Editing a nanobody against a Microbacteriaceae ester cyclase

The target was an ester cyclase from Microbacteriaceae, and the sequence used may represent a single domain.

Target sequence: MSDEENFELVRRFNQVPGKDLSVLDELVAPDFVVHGGNGLEVRGRESWRQFLLTAGEQFQGEDVESGIDELIGNGDLVAERWWIRTPVGIRRGITLHRVADGKLQEDWVVFEDIPADGATPPAAAS

Starting nanobody: QVQLVESGGGLVQPGGSLRLSCAASGIFDNILLSGWYRQAPGKQRELVARSNFFGATKYADSVKGRFTISRDNDKSTVYLQMNSLKPEDTAVYYCNIHTYSREENTFEESWGQGTQVTVSS

Modelled complex:
């Protein structure tokens, strides 16, 4: 797939939390793996769906905003620099996505958390 | 299987403080969601405080500013600091923890047995 096709896949993936989770069947492989940092590793699309329903609640609700500051493609890889703003603060991170067969196969995530009282994020989408 | 050991309840005078502890043990790598619920006699169980893996917290309006949820990852223990206690805080308090085990690729919700908090004038 082209870099732009891979970028669109990543953009759609970022819109899934708080929405219709059945779209994951189109976006990620059955054996999708997320390496989330701090020892988090979620294996399988169904396990990722369960993760979004439980620990991913900060990605849900009307008071959550998010944005992508940068997408860089190289072959099957997409590097994404992103942020999420919630009532309690801002998370900024980088994810490396591996794509194959039109679907996300594997994510490696690193991030930092910035408390609300100490941070103003860059302007981004709403 | 994840097991929870709650402690820190008891009898206290109005205006006093208690610290509840909930130690999780068993096979897991992460505590994804942790919280405290309470149930007074004849009432429905209600959320008191909750914290997710990313540090976001939620509190019942009746306890905001008085109660603080926290945790110690090294000890796999979740705490509820309860200050300025009132008679209406009297209830059985339950720890609720969602864990993930990478090795088993499993999610597990666990509840504590409950610990009584009594605030009497």
């Amino acid at each position: 797939m082209s870099d732009e096709e891979n970028f669109e896949l990543v953009r759609r993936f970022n819109q899934v939390p708080g929405k219709d989770l059945s779209v994951l069947d189109e976006l990620v492989a059955p054996d999708f793996v997320v390496h989330g940092g701090n020892g988090l590793e979620v294996r399988g699309r169904e396990s990722w769906r369960q993760f979004l329903l439980t620990a991913g609640e900060q990605f849900q609700g009307e008071d959550v905003e998010s944005g992508i500051d940068e997408l860089i493609g190289n072959g099957d890889l997409v590097a994404e620099r992103w942020w999420i703003r919630t009532p309690v603060g801002i998370r900024r991170g980088i994810t490396l996505h591996r794509v194959a067969d039109g679907k996300l196969q594997e994510d490696w995530v690193v991030f930092e958390d910035i408390p609300a009282d100490g941070a103003t994020p860059p302007a981004a989408a709403s | 299987q994840v097991q929870l050991v709650e402690s820190g309840g008891g009898l206290v005078q109005p205006g006093g403080s208690l610290r509840l502890s909930c130690a999780a043990s068993g096979i897991f790598d992460n505590i994804l969601l942790s919280g405290w619920y309470r149930q007074a006699p004849g009432k429905q169980r209600e959320l008191v405080a909750r914290s997710n893996f990313f540090g976001a917290t939620k509190y019942a309006d009746s306890v905001k500013g008085r109660f603080t949820i926290s945790r110690d990852n090294d000890k796999s223990t979740v705490y509820l600091q309860m200050n300025s206690l009132k008679p209406e805080d009297t209830a059985v308090y339950y720890c609720n923890i969602h864990t993930y085990s990478r090795e088993e690729n499993t999610f597990e919700e666990s509840w504590g047995q409950g610990t009584q908090v009594t605030v009497s004038s």

The site on the target comprised a strand running from Leu40 to Arg43, a helix bearing Ser47, Gln50, Phe51, Thr54 and Ala55, the following loop with Gln58 and Phe59, and a patch around Thr86 and Arg91. Numbering is sequential along each chain and follows no antibody scheme. All structures and binding outcomes described here were computed, and none was measured.

In the starting model, the binder's CDR3 lay along the strand and helix, CDR1 touched target Phe51, and CDR2 reached target Leu40, Phe51, Glu57, Phe59, Arg91 and Phe111. In each round a script edited the current lead, meaning the best design so far, and the variant was compared with it.

1. Phe107Met, in CDR3, was predicted to impair binding. The binder's phenylalanine had rested against Ser47, Gln50 and Phe51 of the target helix, and with methionine the nanobody could not be placed reliably. A flat, rigid ring probably covered this surface better than a flexible chain could. The starting design remained the current lead.

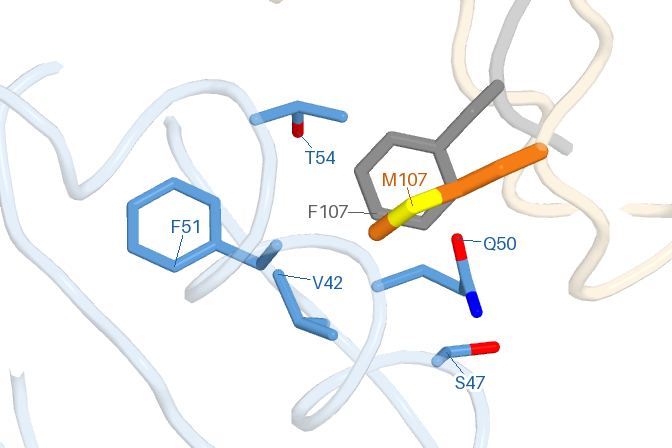
Phe107Met, with the old side chain in gray, the new one in orange, and target residues including Ser47, Gln50 and Phe51 in blue. Only one of the repeated predictions is pictured each time, with dashes for its possible hydrogen bonds; only those that persist from model to model count as bonds in the text.

2. Arg102Lys, also in CDR3, left predicted binding about the same. Arginine had lain against target Glu41, formed a salt bridge with it and hydrogen-bonded to the backbone of target Gly39. Lysine kept only the packing with Glu41, which suggested that those polar links contributed little overall, as is common where water competes for them. The edit was not kept.

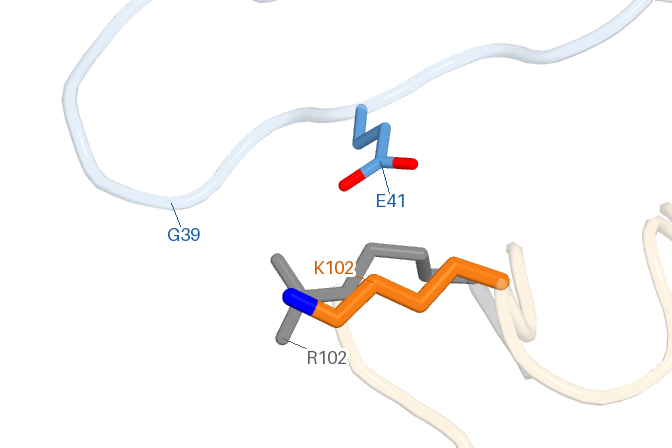
Arg102Lys beside target Gly39 and Glu41.

3. Together, the CDR3 edits Tyr100Asn and Phe107His were predicted to impair binding. Binder Tyr100 had covered target Glu41 and Val42 and hydrogen-bonded to the Glu41 backbone, while Phe107 had covered the helix. The variant had no dependable pose and was dropped. Smaller, more polar side chains plausibly buried less nonpolar surface, though the effects of the edits could not be separated.

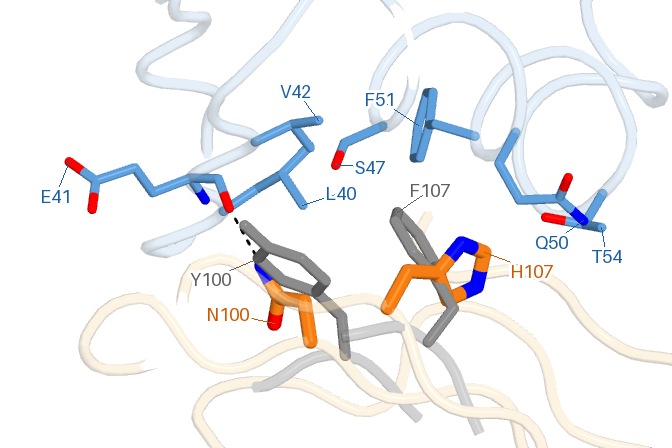
Tyr100Asn and Phe107His near target Glu41, Val42, Ser47, Gln50 and Phe51.

4. Arg50Asn, in CDR2, was predicted to improve binding. It gave up a salt bridge with target Glu57 for only a glancing contact with target Gln58, but binder Asn52 now settled against target Ala55. The shorter side chain may have let CDR2 sit closer to the end of the helix, a fit worth more than the charge pair. This variant became the current lead.

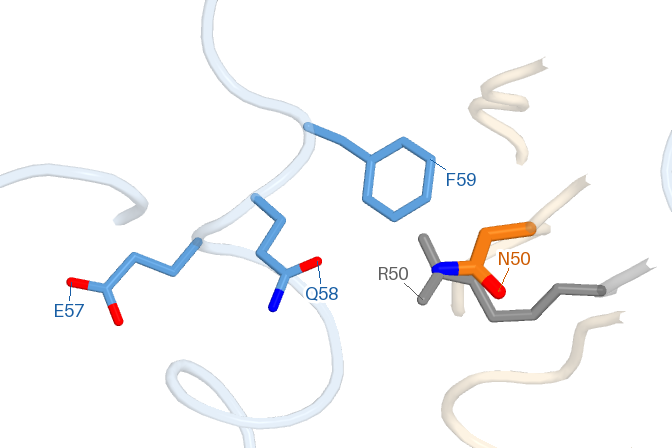
Arg50Asn with target Glu57, Gln58 and Phe59.

5. Asn52Asp, in CDR2, was predicted to impair binding severely. Asparagine had nestled against target Ala55 and hydrogen-bonded to its backbone, whereas aspartate gave no trustworthy placement. The side chains are nearly the same shape, so the likely causes were the lost hydrogen-bond donor and a negative charge facing the carbonyls at the helix end. Asn52 stayed.

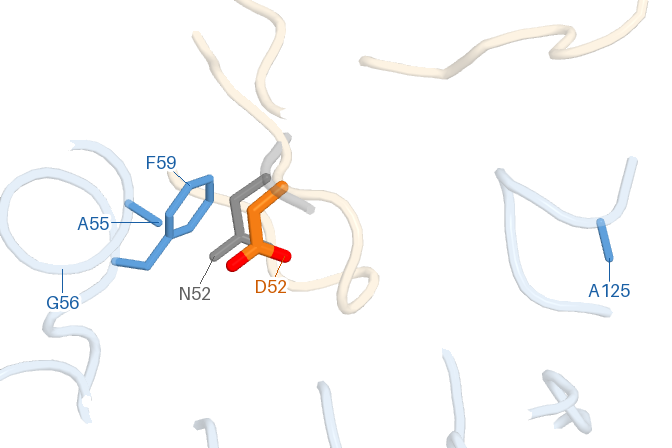
Asn52Asp near target Ala55, Gly56 and Phe59.

6. With Gly55Ser in CDR2, predicted binding was greatly impaired. Glycine had grazed target Thr86, Val88 and Arg91; in a shifted pose, serine brushed target Arg91, Ala123 and Ala125. Such light contacts did not explain so large a loss. The loop may have needed glycine's backbone freedom or lacked room for a side chain, and the edit was discarded.

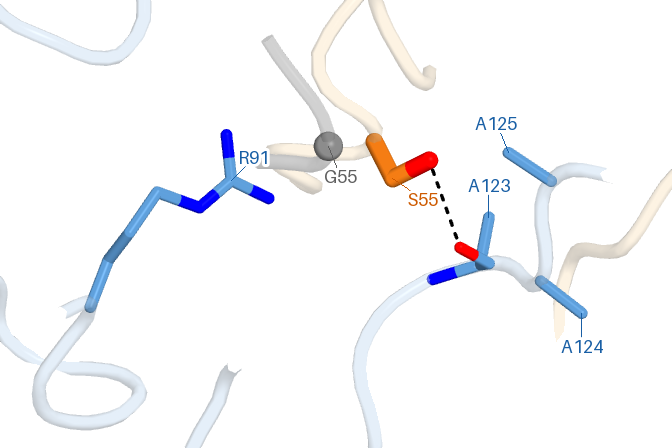
Gly55Ser near target Arg91, Ala123 and Ala125, with the old binder laid onto the new pose.

7. Ala56Gly, at the next CDR2 position, was predicted to impair binding. Alanine's methyl group had leaned on target Thr86, while glycine found no consistent partner. The binder moved, and its Asn52 lost both packing and hydrogen bonding with target Ala55. The methyl probably helped hold the loop in place, and alanine was retained.

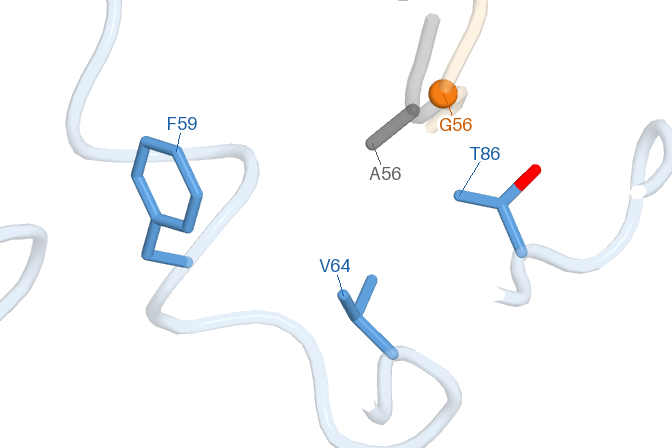
Ala56Gly with target Phe59, Val64 and Thr86.

8. Phe53Tyr in CDR2, combined with Arg102Ser in CDR3, was predicted to improve binding. As the pose shifted, the ring at binder position 53 moved from target Leu40 to Phe51, and its backbone hydrogen bond to target Arg91 survived. Ser102 gave up the salt bridge but hydrogen-bonded to the backbone of target Gly39 and Glu41 and fitted against Leu40 and Glu41. Binder Leu32, Lys58 and Tyr100 gained packing with target Ala55, Gln58 and Leu40 respectively, while binder Phe54 lost it with target Phe51, as did Tyr100 with Glu41. A short polar residue may have allowed a closer approach to the strand, but neither edit was tested alone. Both entered the current lead.

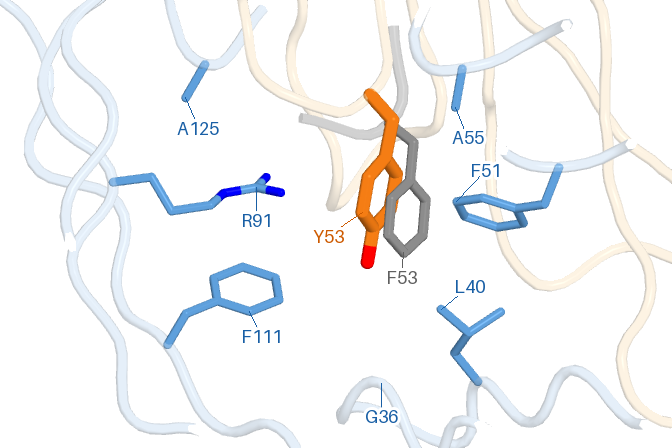
Phe53Tyr among target Leu40, Phe51, Arg91 and Phe111.

9. The CDR2 pair Asn52Ser and Gly55Val was predicted to impair binding sharply. Binder Asn52 had hydrogen-bonded to the backbone of target Ala55, and the backbone of binder Gly55 to target Thr86. Both replacements instead lay against target Phe59 in an altered pose, and binder Phe54 lost its contact with that ring. Binder Leu32 also left target Thr54 and Ala55. New contacts from binder Leu33 and Tyr37, mainly with target Gln58, apparently did not compensate, and neither edit was kept.

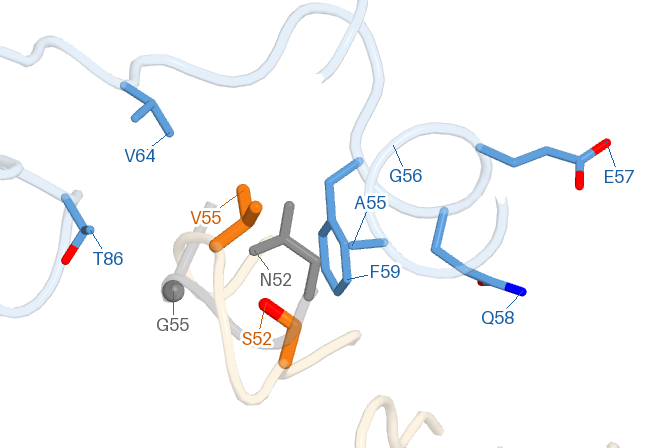
Asn52Ser and Gly55Val near target Ala55, Gln58, Phe59 and Thr86.

10. Asn52Glu strongly impaired predicted binding. Glutamate still touched target Gln58, but it lost the hold on Ala55 and brought a negative charge close to target Glu57. The pose changed, separating binder Leu32 and Phe54 from target Ala55 and breaking a hydrogen bond between binder Asn50 and target Gln58. As with aspartate, an acid seemed a poor substitute for a neutral donor. The current lead stood.

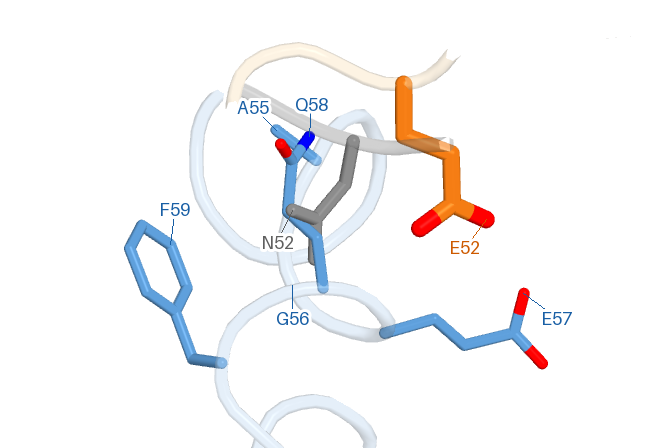
Asn52Glu beside target Ala55, Glu57 and Gln58.

11. Phe54Gly, in CDR2, was predicted to impair binding by a wide margin. The ring had occupied a nonpolar patch formed by target Ala55, Phe59 and Ile84, and without it no reliable complex emerged. Glycine presumably left that patch unfilled and loosened the loop as well. The edit was rejected.

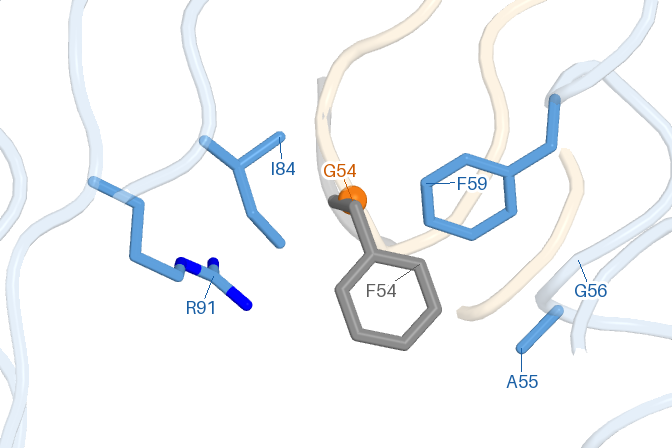
Phe54Gly near target Ala55, Phe59 and Ile84, with the variant laid onto the earlier design's pose.

12. In CDR1, Asn30Tyr was predicted to impair binding greatly. Asparagine had simply rested on target Leu40. Tyrosine kept that contact, reached target Ala125 and hydrogen-bonded to the backbone of target Asn38, Gly39 and Leu40. However, binder Ser102 lost its bond to Gly39 and its packing with Glu41. The larger residue may have gained its contacts at the expense of CDR3, and it was not carried forward.

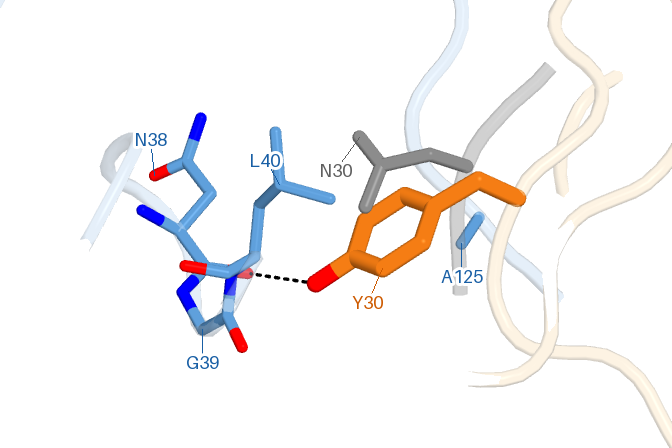
Asn30Tyr with target Asn38, Gly39, Leu40 and Ala125.

13. For Tyr53Lys, in CDR2, the prediction was severely impaired binding. Tyrosine had lain against target Phe51, with its backbone bonded to target Arg91, while the lysine variant could not be positioned with confidence. Removing the ring and bringing a positive charge near Arg91 could both have contributed. Tyr53 remained.

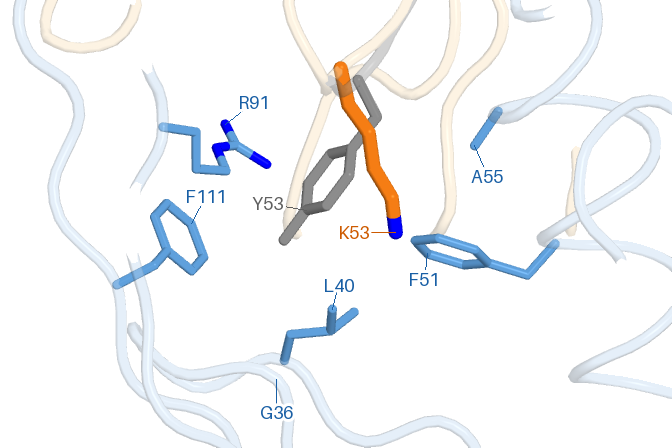
Tyr53Lys near target Leu40, Phe51 and Arg91, with the variant laid onto the earlier design's pose.

14. Tyr100Phe, in CDR3, was predicted to improve binding. Removing the hydroxyl cost a hydrogen bond to the backbone of target Glu41, but the ring stayed on target Leu40 and Val42. The backbones of binder Ser102 and Glu103 gained hydrogen bonds to target Arg43, and binder Asn105 drew against that residue, although binder Leu32 lost touch with target Ala55. The benefit probably came from better seating of CDR3 along the strand. This became the current lead.

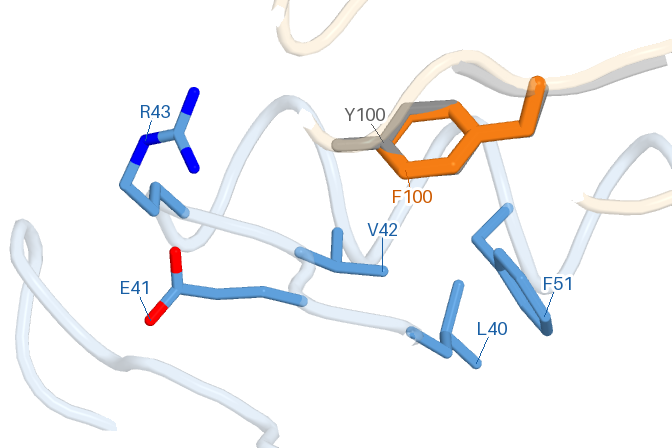
Tyr100Phe beside target Leu40, Glu41, Val42 and Arg43.

15. Ser102Tyr was predicted to impair binding heavily. Serine had been hydrogen-bonded to target Gly39, Glu41 and Arg43, whereas tyrosine only lay against Glu41. Binder Glu103 lost its bond to Arg43 and Asn105 its packing there, while binder Leu33 picked up target Thr54. Since flexible arginine and lysine had been accommodated earlier, the rigid bulk of the ring may have pushed the loop off the strand. Serine was retained.

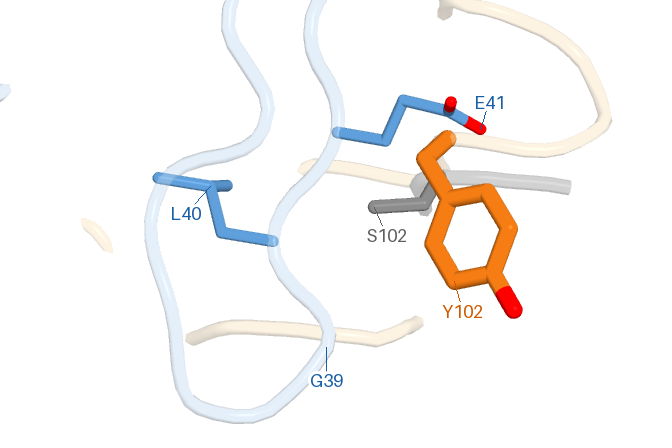
Ser102Tyr with target Gly39, Leu40 and Glu41.

16. Phe100Lys made no appreciable difference to predicted binding. Lysine covered target Leu40 and Val42 as the ring had, and added a hydrogen bond to the Glu41 backbone. Binder Asn30 gained a bond to the backbone of target Asn38 and binder Phe54 met target Phe51, while binder Ser102 left Leu40. Lysine's long hydrocarbon stem apparently could stand in for the ring. The current lead kept Phe100.

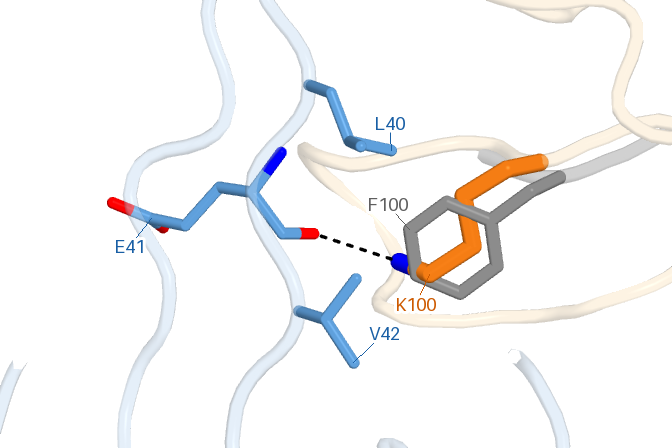
Phe100Lys near target Leu40, Glu41 and Val42.

17. Asn105Lys, in CDR3, was predicted to impair binding severely. Asparagine had sat against target Arg43 and hydrogen-bonded to its backbone and to target Ser47, but lysine only skimmed Arg43. Binder Tyr53 and Ser102 lost contact with target Leu40, and Ser102 also lost its bond to Arg43. Lysine was probably too long to reproduce the amide's bonds, and its charge may have been unwelcome beside arginine. The edit was dropped.

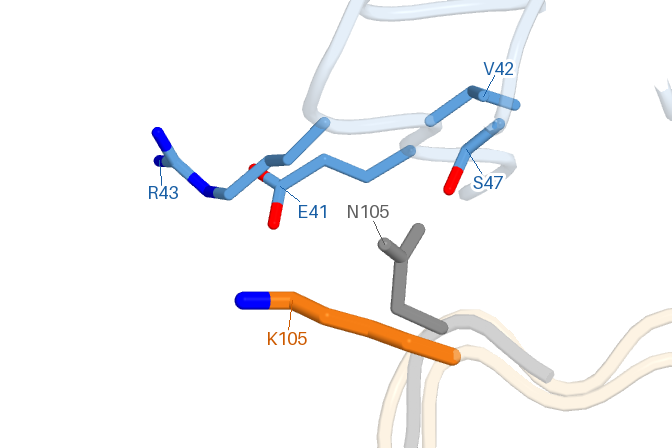
Asn105Lys with target Glu41, Val42, Arg43 and Ser47.

The best design overall came from round 14 and carried Arg50Asn, Phe53Tyr, Tyr100Phe and Arg102Ser. It was predicted to bind far better than the starting nanobody, and its interface was modelled with confidence.

Final nanobody: QVQLVESGGGLVQPGGSLRLSCAASGIFDNILLSGWYRQAPGKQRELVANSNYFGATKYADSVKGRFTISRDNDKSTVYLQMNSLKPEDTAVYYCNIHTFSSEENTFEESWGQGTQVTVSS

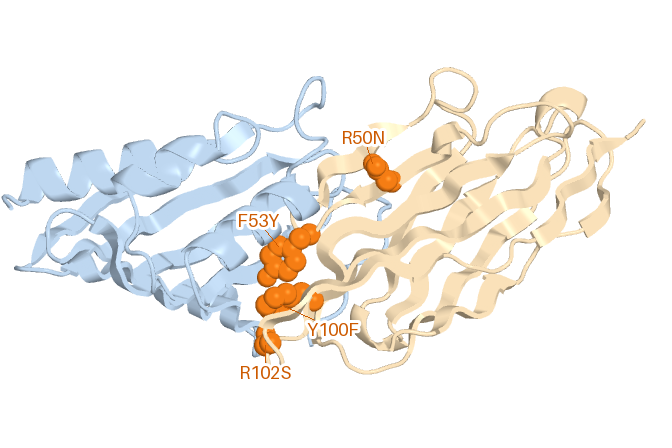
The whole final complex, with the target in pale blue, the binder in pale orange and the side chains that differ from the start as orange spheres.

In CDR2, the predictions favored aromatic residues at binder positions 53 and 54, covering target Leu40, Phe51 and Phe59. Around them, they favored Asn52 as a neutral partner for the backbone of target Ala55, glycine at 55 and alanine at 56 near target Thr86, and asparagine over arginine at 50. Binder Asn30, Leu32, Lys58 and His98 supplied further packing, though of these only Asn30 was edited.

In CDR3, they favored a side chain at 100 with enough hydrocarbon to cover target Leu40 and Val42, with phenylalanine and lysine serving about equally. Small, polar Ser102 and Asn105 tied the loop to the target strand, although serine's advantage over arginine was never isolated, and Phe107 covered the helix. The predictions argued against acids at binder position 52, lysine at 53 or 105, a side chain at 55, tyrosine at 30 or 102, and loss of the ring at 54 or 107. Overall, they favored a close fit of whole loops, even at the cost of an individual salt bridge or hydrogen bond.